The difficulty at this site is that it is greasy and acidic at once. An exposed phenylalanine stands in a flexible loop, a strand edge offers leucine, isoleucine and tyrosine, and aspartates and glutamates are scattered around them. A binder has to cover the nonpolar patches without stranding its own polar groups, and has to meet the negative charge where it can. The target is the Sen15 domain-containing protein from the tsetse fly Glossina, a subunit of the tRNA-splicing endonuclease, which cuts introns out of precursor tRNAs. The binder is a nanobody. Everything here is computed, not measured: models generate the interfaces, and scores on those interfaces predict the effect on binding.

Target sequence: MNFITMLKDFQSMGCTDQSKCAVACRVYMDLVEDKRYTDIKKIFDENLNIIYLKSQFSTTGLVTILPTLDCQEVDFQLIEQLQSKNENKSLTLAICDTSSNILYYKLTNGFVEKT
Starting nanobody sequence: DVQLVESGGGLVQAGGSLRVSCAASGRTSSIAQMGWFRQAPGKEREFVAAIILIIDRTYYADSVKGRFTISRDSAKNTVYLQMNSLKPEDTAVYYCAASRTFTVRRVRTALSFGYWGQGTQVTVSS

The two are predicted to dock like this:
């Protein structure tokens, strides 16, 4: 399946942000074609206005992947809301640069509040 | 709501080392990225180093790569800047900065940071 055909599938999900559709599509195809994942679920959360992916083919259980462009602003509150929605299971950030290279980062903890 | 306090500045001879620290307090759990900037007298503030905390990724200005290392201690809500092989041109006030959001492409830009410390002076004698 080529990129354009898959992109139309992402665009049909209800997300009007074309760059989010494009980066989600690029990450989806990387997961299916290069990493050989199966059963990747595409999810559009209208309230958070994000597209994310869930994989069932993981030796450690389900993996939730948030596609992101390297130019996209990422709000930490959004990350926390997505983790909470997914039962605080592992969240991976997929960051795509302008050359369509993708790096995957398993999220780590930030600072803690002391007072 | 977020306060940043730098410490560890001082006078050091060229070729020497120094570590500066930045302790964050207040609503620290919302901090996504932290950085170090510096400003010499009569010059513009320039980027030195940054870390995006939740992906543990570091960035450096070309002028300090291989000599400076940014690190963090999340239990102490503190970031460090280890400065080795110091040169007189490293002399500046070093500022700690933080933001609740991050953008990988703009992490080197002062405008991407909303919280700033008061600065700590680093002086490198020849």
């Amino acid at each position: 399946m080529n990129f354009i055909t898959m992109l139309k599938d992402f665009q049909s999900m209800g997300c009007t942000d074309q760059s989010k559709c494009a980066v989600a599509c690029r990450v989806y195809m990387d997961l299916v074609e290069d990493k050989r994942y199966t059963d990747i679920k595409k999810i559009f959360d209208e309230n958070l206005n994000i597209i994310y992916l869930k994989s069932q083919f993981s030796t450690t259980g389900l993996v939730t992947i948030l596609p992101t462009l390297d130019c996209q602003e990422v709000d930490f509150q959004l990350i926390e809301q997505l983790q909470s929605k997914n039962e605080n299971k592992s969240l991976t950030l997929a960051i795509c640069d302008t050359s369509s290279n993708i790096l995957y980062y398993k999220l780590t903890n930030g600072f803690v509040e002391k007072t | 709501d977020v306060q940043l306090v730098e410490s560890g500045g001082g006078l050091v001879q060229a070729g020497g080392s120094l570590r500066v620290s930045c302790a964050a307090s207040g609503r620290t759990s919302s901090i996504a990225q932290m950085g170090w900037f510096r400003q010499a007298p009569g010059k513009e503030r320039e980027f030195v180093a940054a870390i995006i905390l939740i992906i543990d990724r570091t960035y450096y200005a070309d002028s300090v790569k291989g000599r400076f290392t940014i690190s963090r201690d999340s239990a102490k809500n503190t970031v460090y800047l280890q400065m080795n092989s110091l040169k007189p041109e490293d002399t500046a006030v070093y500022y700690c900065a933080a933001s609740r959001t991050f953008t990988v492409r703009r992490v080197r830009t002062a405008l991407s940071f909303g919280y700033w410390g008061q600065g700590t002076q680093v002086t490198v004698s020849s």

Residues are numbered sequentially along each chain, not by an antibody scheme. In the starting model, CDR3 of the nanobody runs along target residues 70 to 75, CDR2 reaches Tyr105 and Thr108, and CDR1 with nearby framework residues surrounds the target's Phe111. This nanobody is the first working design.

The first variant carries the mutation phenylalanine 102 to glutamine, in CDR3. It is likely, relative to the working design, to be strongly detrimental to binding the target, so the working design stays as it is. Phe102 lies against the target's Val74 and Leu93 and shares a backbone-to-backbone hydrogen bond with Val74. The model cannot place Gln102 reliably, so its contacts are uncertain. A plausible reason for the loss is that a polar side chain suits this nonpolar pocket poorly.

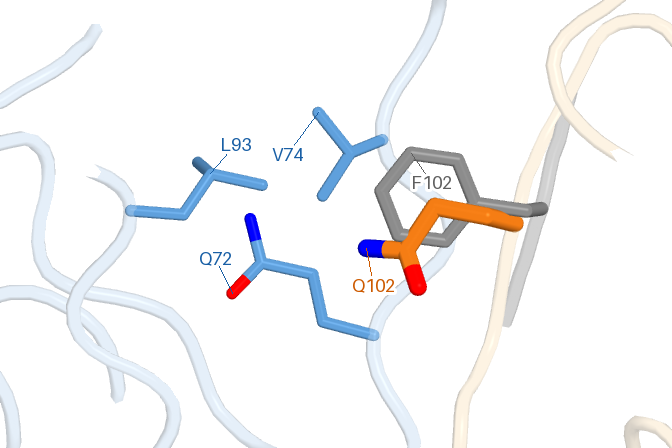
Phenylalanine 102 to glutamine, with the old side chain in gray, the new one in orange and the target's Gln72, Val74 and Leu93 in blue. In every panel, a dashed line is a polar contact in that particular model; the text counts only contacts that most of the models share.

The next variant combines three CDR1 mutations: serine 29 to lysine, serine 30 to leucine and methionine 34 to asparagine. The binder with all three is predicted to be a comparable hit to the working design, which is kept. Ser29 hydrogen-bonds to the target's Glu113; Lys29 still touches Glu113 but forms a salt bridge with Glu80. Leu30 finds no lasting contact, and Asn34 stays against Phe111 as Met34 does. The new salt bridge perhaps only makes up for what is given away, though the trio cannot show which mutation does what.

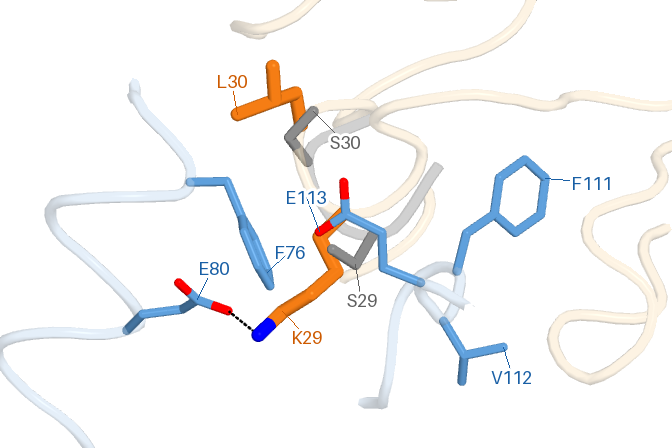
Serine 29 to lysine and serine 30 to leucine, near the target's Phe76, Glu80, Phe111, Val112 and Glu113.

Position 102 comes up again with phenylalanine 102 to tryptophan. Computed for this mutation: much weaker binding to the target, and the working design is unchanged. The modelled contacts do not explain it. Trp102 keeps the backbone hydrogen bond with Val74 and the contacts with Val74 and Leu93, and even adds Ile95. The larger ring system may simply be too bulky here, but that is an inference from size alone.

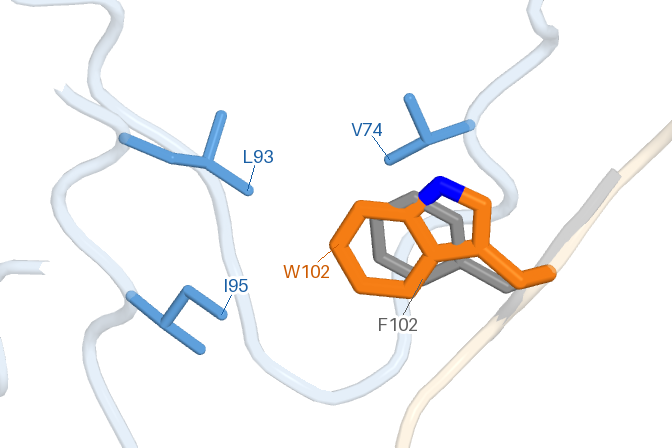
Phenylalanine 102 to tryptophan, with the target's Val74, Leu93 and Ile95.

In CDR2, the mutation is isoleucine 55 to serine. With it on the binder, predicted binding is far down versus the working design, which is retained. Ile55 lies against the ring of the target's Tyr105, whereas Ser55 has no position the model is sure of. Serine is small and polar, so it probably cannot replace the nonpolar surface that isoleucine offers to the tyrosine.

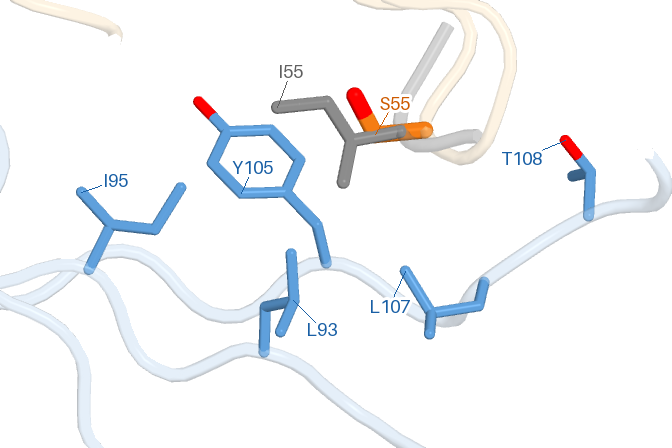
Isoleucine 55 to serine, with the target's Leu93, Ile95, Tyr105, Leu107 and Thr108.

Back in CDR1, threonine 28 becomes tyrosine. The mutation is likely, relative to the working design, to be neutral for binding the target, and it is not carried forward. Thr28 touches Phe111 and hydrogen-bonds to the backbone of Val112; Tyr28 lies against Val112 and Glu113 instead. Around it, Ser30 reaches Phe76, Ile31 gains a backbone-to-backbone hydrogen bond with Phe111 and Leu53 meets Gly110, while Ala24 leaves Phe111 and Ser29 loses its hydrogen bond to Glu113. These gains and losses may roughly cancel.

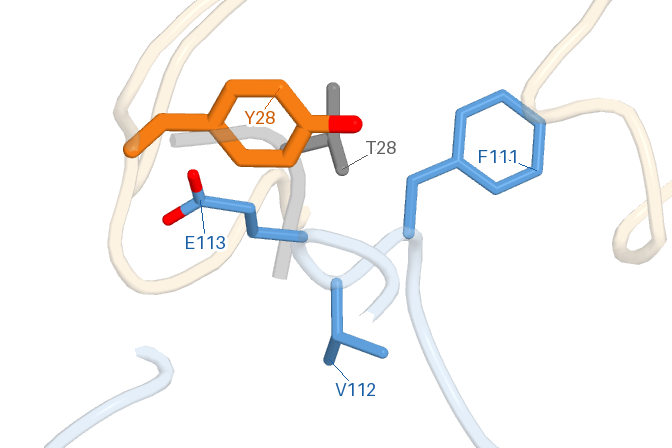
Threonine 28 to tyrosine, with the old binder laid onto the new pose, beside the target's Phe111, Val112 and Glu113.

Also in CDR1, the next variant has methionine 34 to isoleucine. The binder with this mutation is expected to be a comparable hit to the working design, which stays in place. Met34 rests against the target's Phe111, and Ile34 does the same. Both side chains are nonpolar and of similar bulk, which probably accounts for the even result.

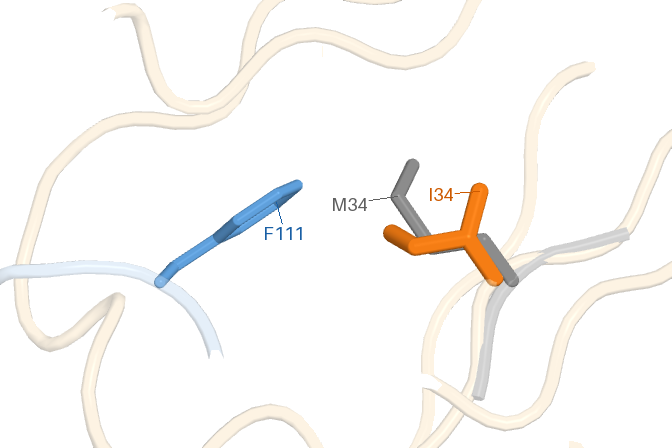
Methionine 34 to isoleucine, beside the target's Phe111.

At position 29, also in CDR1, serine gives way to threonine. Computed for serine 29 to threonine: essentially unaltered binding to the target, with no change to the working design. Ser29 touches Glu113 and hydrogen-bonds to it. Thr29 loses that hydrogen bond but contacts Val112 as well as Glu113. The extra methyl group may offset the lost polar contact.

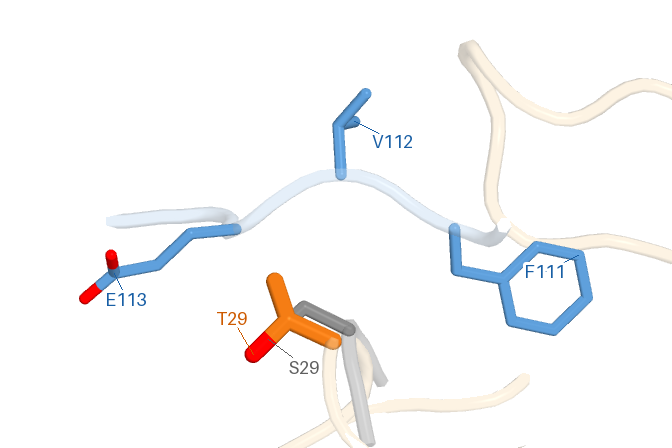
Serine 29 to threonine, with the target's Phe111, Val112 and Glu113.

The mutation arginine 100 to serine sits at the start of the CDR3 stretch that faces the target. With it on the binder, predicted binding is about flat versus the working design, which is kept. Arg100 makes only loose contact with Val74, Asp75 and Phe76. Ser100 forms a backbone-to-backbone hydrogen bond with Phe76, while neighbouring Thr101 gives up its contact with Val74. With so little resting on the arginine side chain, its removal plausibly costs little.

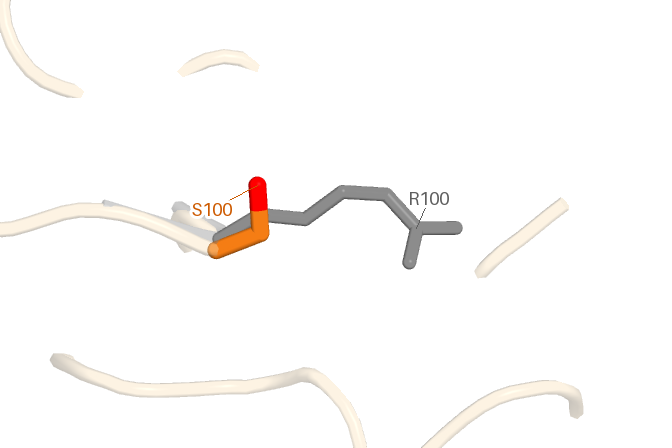
Arginine 100 to serine, with no target residue close enough to be drawn.

In CDR2, arginine 57 is changed to valine. This is likely, relative to the working design, to be neutral for binding the target, and the arginine stays. Arg57 both touches Tyr105 and hydrogen-bonds to it; Val57 keeps the contact but not the hydrogen bond. Nonpolar contact with the tyrosine ring may be enough at this position.

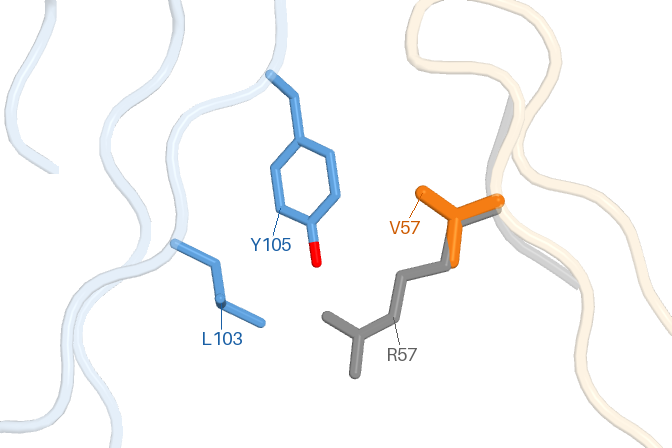
Arginine 57 to valine, with the target's Leu103 and Tyr105.

Glycine 26, at the start of CDR1, becomes leucine. The binder with this mutation is predicted to be a stronger hit than the working design, and it becomes the new working design. Gly26 only grazes Glu113, while Leu26 lies against Phe111, Val112 and Glu113. Ser30 now reaches Phe76, Ile31 pairs with Phe111 through the backbone, and the backbone of Thr28 hydrogen-bonds to Glu113. In exchange, Thr28 loses its earlier contacts with Phe111 and Val112, and Ala24 leaves Phe111. The likely benefit is a nonpolar side chain where there was none.

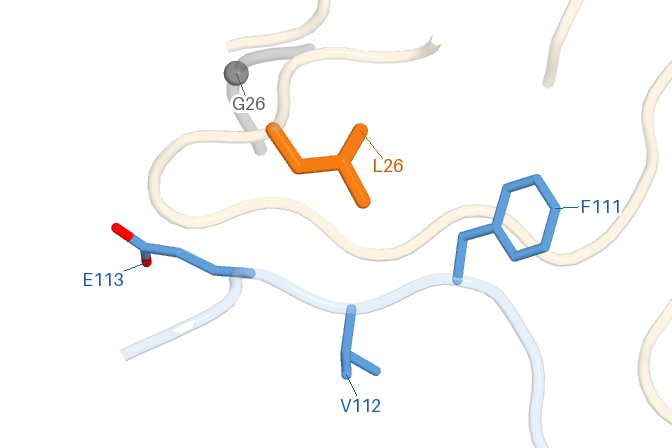
Glycine 26 to leucine, with the target's Phe111, Val112 and Glu113.

On this new background, three mutations are made together: arginine 27 to phenylalanine and isoleucine 31 to phenylalanine in CDR1, and isoleucine 54 to valine in CDR2. Computed for the trio: weaker binding to the target, so the working design keeps its leucine 26 and takes none of them. The contacts barely move. Phe27 still only grazes Glu113, Phe31 keeps the backbone pairing with Phe111, and Val54 keeps its contact with Phe76 and its hydrogen bonds to Thr108. The hydrogen bond to Lys114 passes from the backbone of Ser74 to that of Ala75. Nothing here explains the drop or assigns it to one mutation.

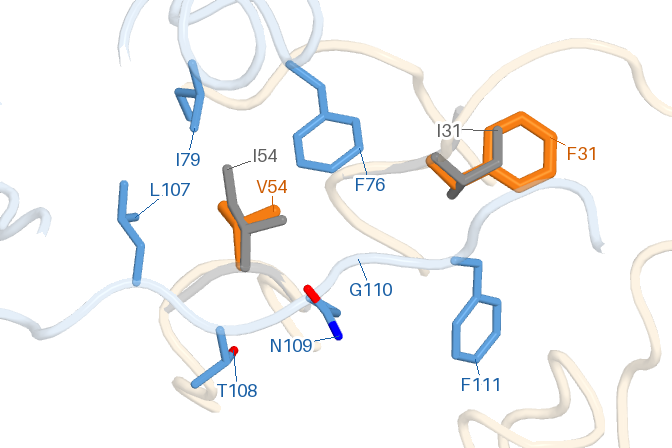
Isoleucine 54 to valine and isoleucine 31 to phenylalanine, with the target's Phe76, Ile79, Leu107, Thr108, Asn109, Gly110 and Phe111.

Another trio follows: alanine 32 to leucine in CDR1, arginine 57 to histidine in CDR2 and threonine 109 to serine in CDR3. With these on the binder, predicted binding is up versus the working design, and all three are carried forward. Ala32 touches Phe76, and Leu32 touches both Asp75 and Phe76. His57 keeps the contact with Tyr105, and residue 109 has no lasting target contact before or after. Ser29 and Arg100 newly touch Phe76, Ile54 shifts from Phe76 to Thr108, and Thr101 leaves Val74. The larger nonpolar side chain at 32 is a reasonable candidate for the gain, but the mutations are not separated.

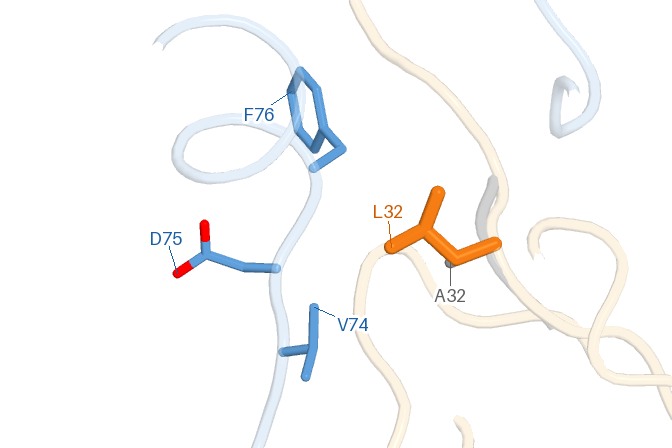
Alanine 32 to leucine, with the target's Val74, Asp75 and Phe76.

In CDR3, threonine 103 is replaced by valine. The mutation is likely, relative to the working design, to be neutral for binding the target, and the threonine stays. Thr103 lies against Cys71 and Gln72; Val103 keeps both and adds Glu73, while Ile54 gains a contact with Ile79. Threonine and valine are nearly the same size, which fits the small effect.

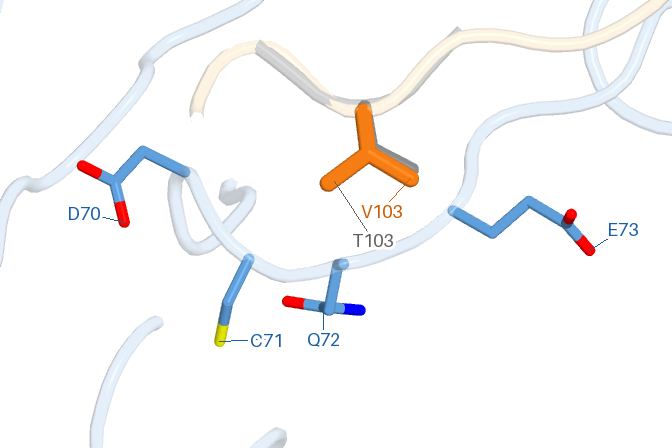
Threonine 103 to valine, with the target's Asp70, Cys71, Gln72 and Glu73.

The next variant joins arginine 27 to glycine and serine 30 to alanine in CDR1 with arginine 100 to tyrosine in CDR3. The binder with all three is predicted to be a weaker hit than the working design, which is unchanged. Gly27 grazes Glu113 as Arg27 does, and Ala30 still touches Phe76. Arg100, however, pairs with Phe76 through the backbone and lies against it, and Tyr100 keeps only loose contact. The backbone hydrogen bond from Thr28 to Glu113 and the contact of Ser29 with Phe76 also go, while Arg72 gains Phe111. The lost contacts may explain the drop, without showing which mutation is responsible.

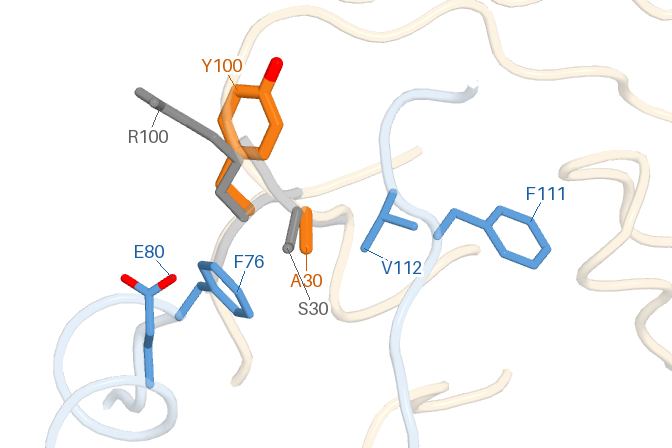
Serine 30 to alanine and arginine 100 to tyrosine, with the target's Phe76, Glu80, Phe111 and Val112.

Threonine 101 to serine is a mutation in CDR3. Computed for it: tighter binding to the target, and it joins the working design. Thr101 hydrogen-bonds to Glu73 and touches Glu73 and Asp75, and Ser101 does exactly the same. The contacts therefore do not account for the gain. Serine keeps the hydroxyl group and is slightly smaller, which may suit the spot better.

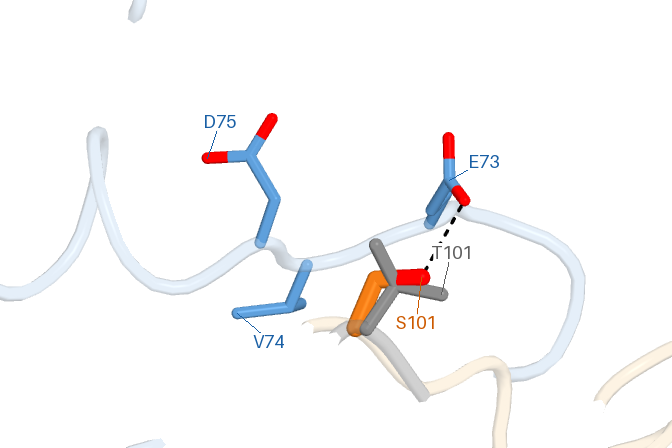
Threonine 101 to serine, with the target's Glu73, Val74 and Asp75.

This last variant is the best design overall, predicted to bind far better than the starting nanobody. It differs from it by leucine 26, leucine 32, histidine 57, serine 101 and serine 109.

Final nanobody sequence: DVQLVESGGGLVQAGGSLRVSCAASLRTSSILQMGWFRQAPGKEREFVAAIILIIDHTYYADSVKGRFTISRDSAKNTVYLQMNSLKPEDTAVYYCAASRSFTVRRVRSALSFGYWGQGTQVTVSS

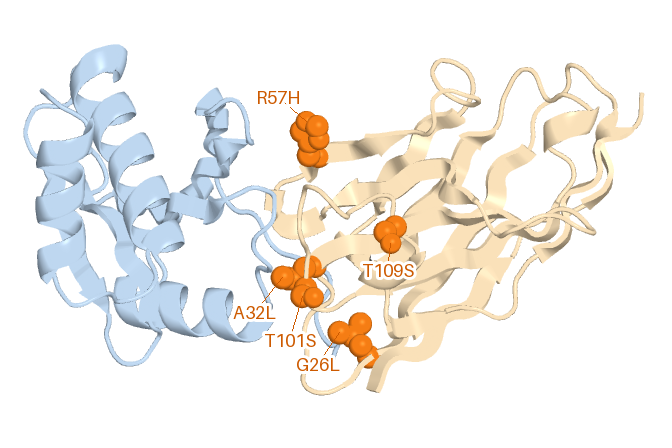
The whole final complex, with the target in pale blue, the binder in pale orange and the side chains that differ from the start as orange spheres.

Taken together, the predictions favor a binder that gives this target well-fitted nonpolar side chains and keeps its CDR3 pairing. Position 102 is the most demanding one tested: phenylalanine belongs against Val74 and Leu93, and both a polar and a larger aromatic replacement are predicted to cost a great deal. Position 55 wants a nonpolar side chain against Tyr105, and small, polar serine is to be avoided. Leucine at 26 is favored on its own, covering the Phe111 to Glu113 loop. Leucine at 32, against Asp75 and Phe76, is favored only as part of a trio. At 101, a small hydroxyl side chain facing Glu73 is favored, with serine ahead of threonine.

Other positions look forgiving. Single swaps at 28, 29, 34 and 103 change little, and 57 tolerates losing its arginine as long as contact with Tyr105 remains. Position 100 accepts serine in the starting background, while tyrosine there appears only in a weaker trio, so it deserves caution rather than a rule. The same doubt covers the changes at 27, 30, 31 and 54, which were never tested alone. Arg105, which forms a salt bridge with Asp70, and Val104, which pairs with Asp70 through the backbone and touches Ile95, were never varied; their contacts persist in the final model and are sensible ones to keep.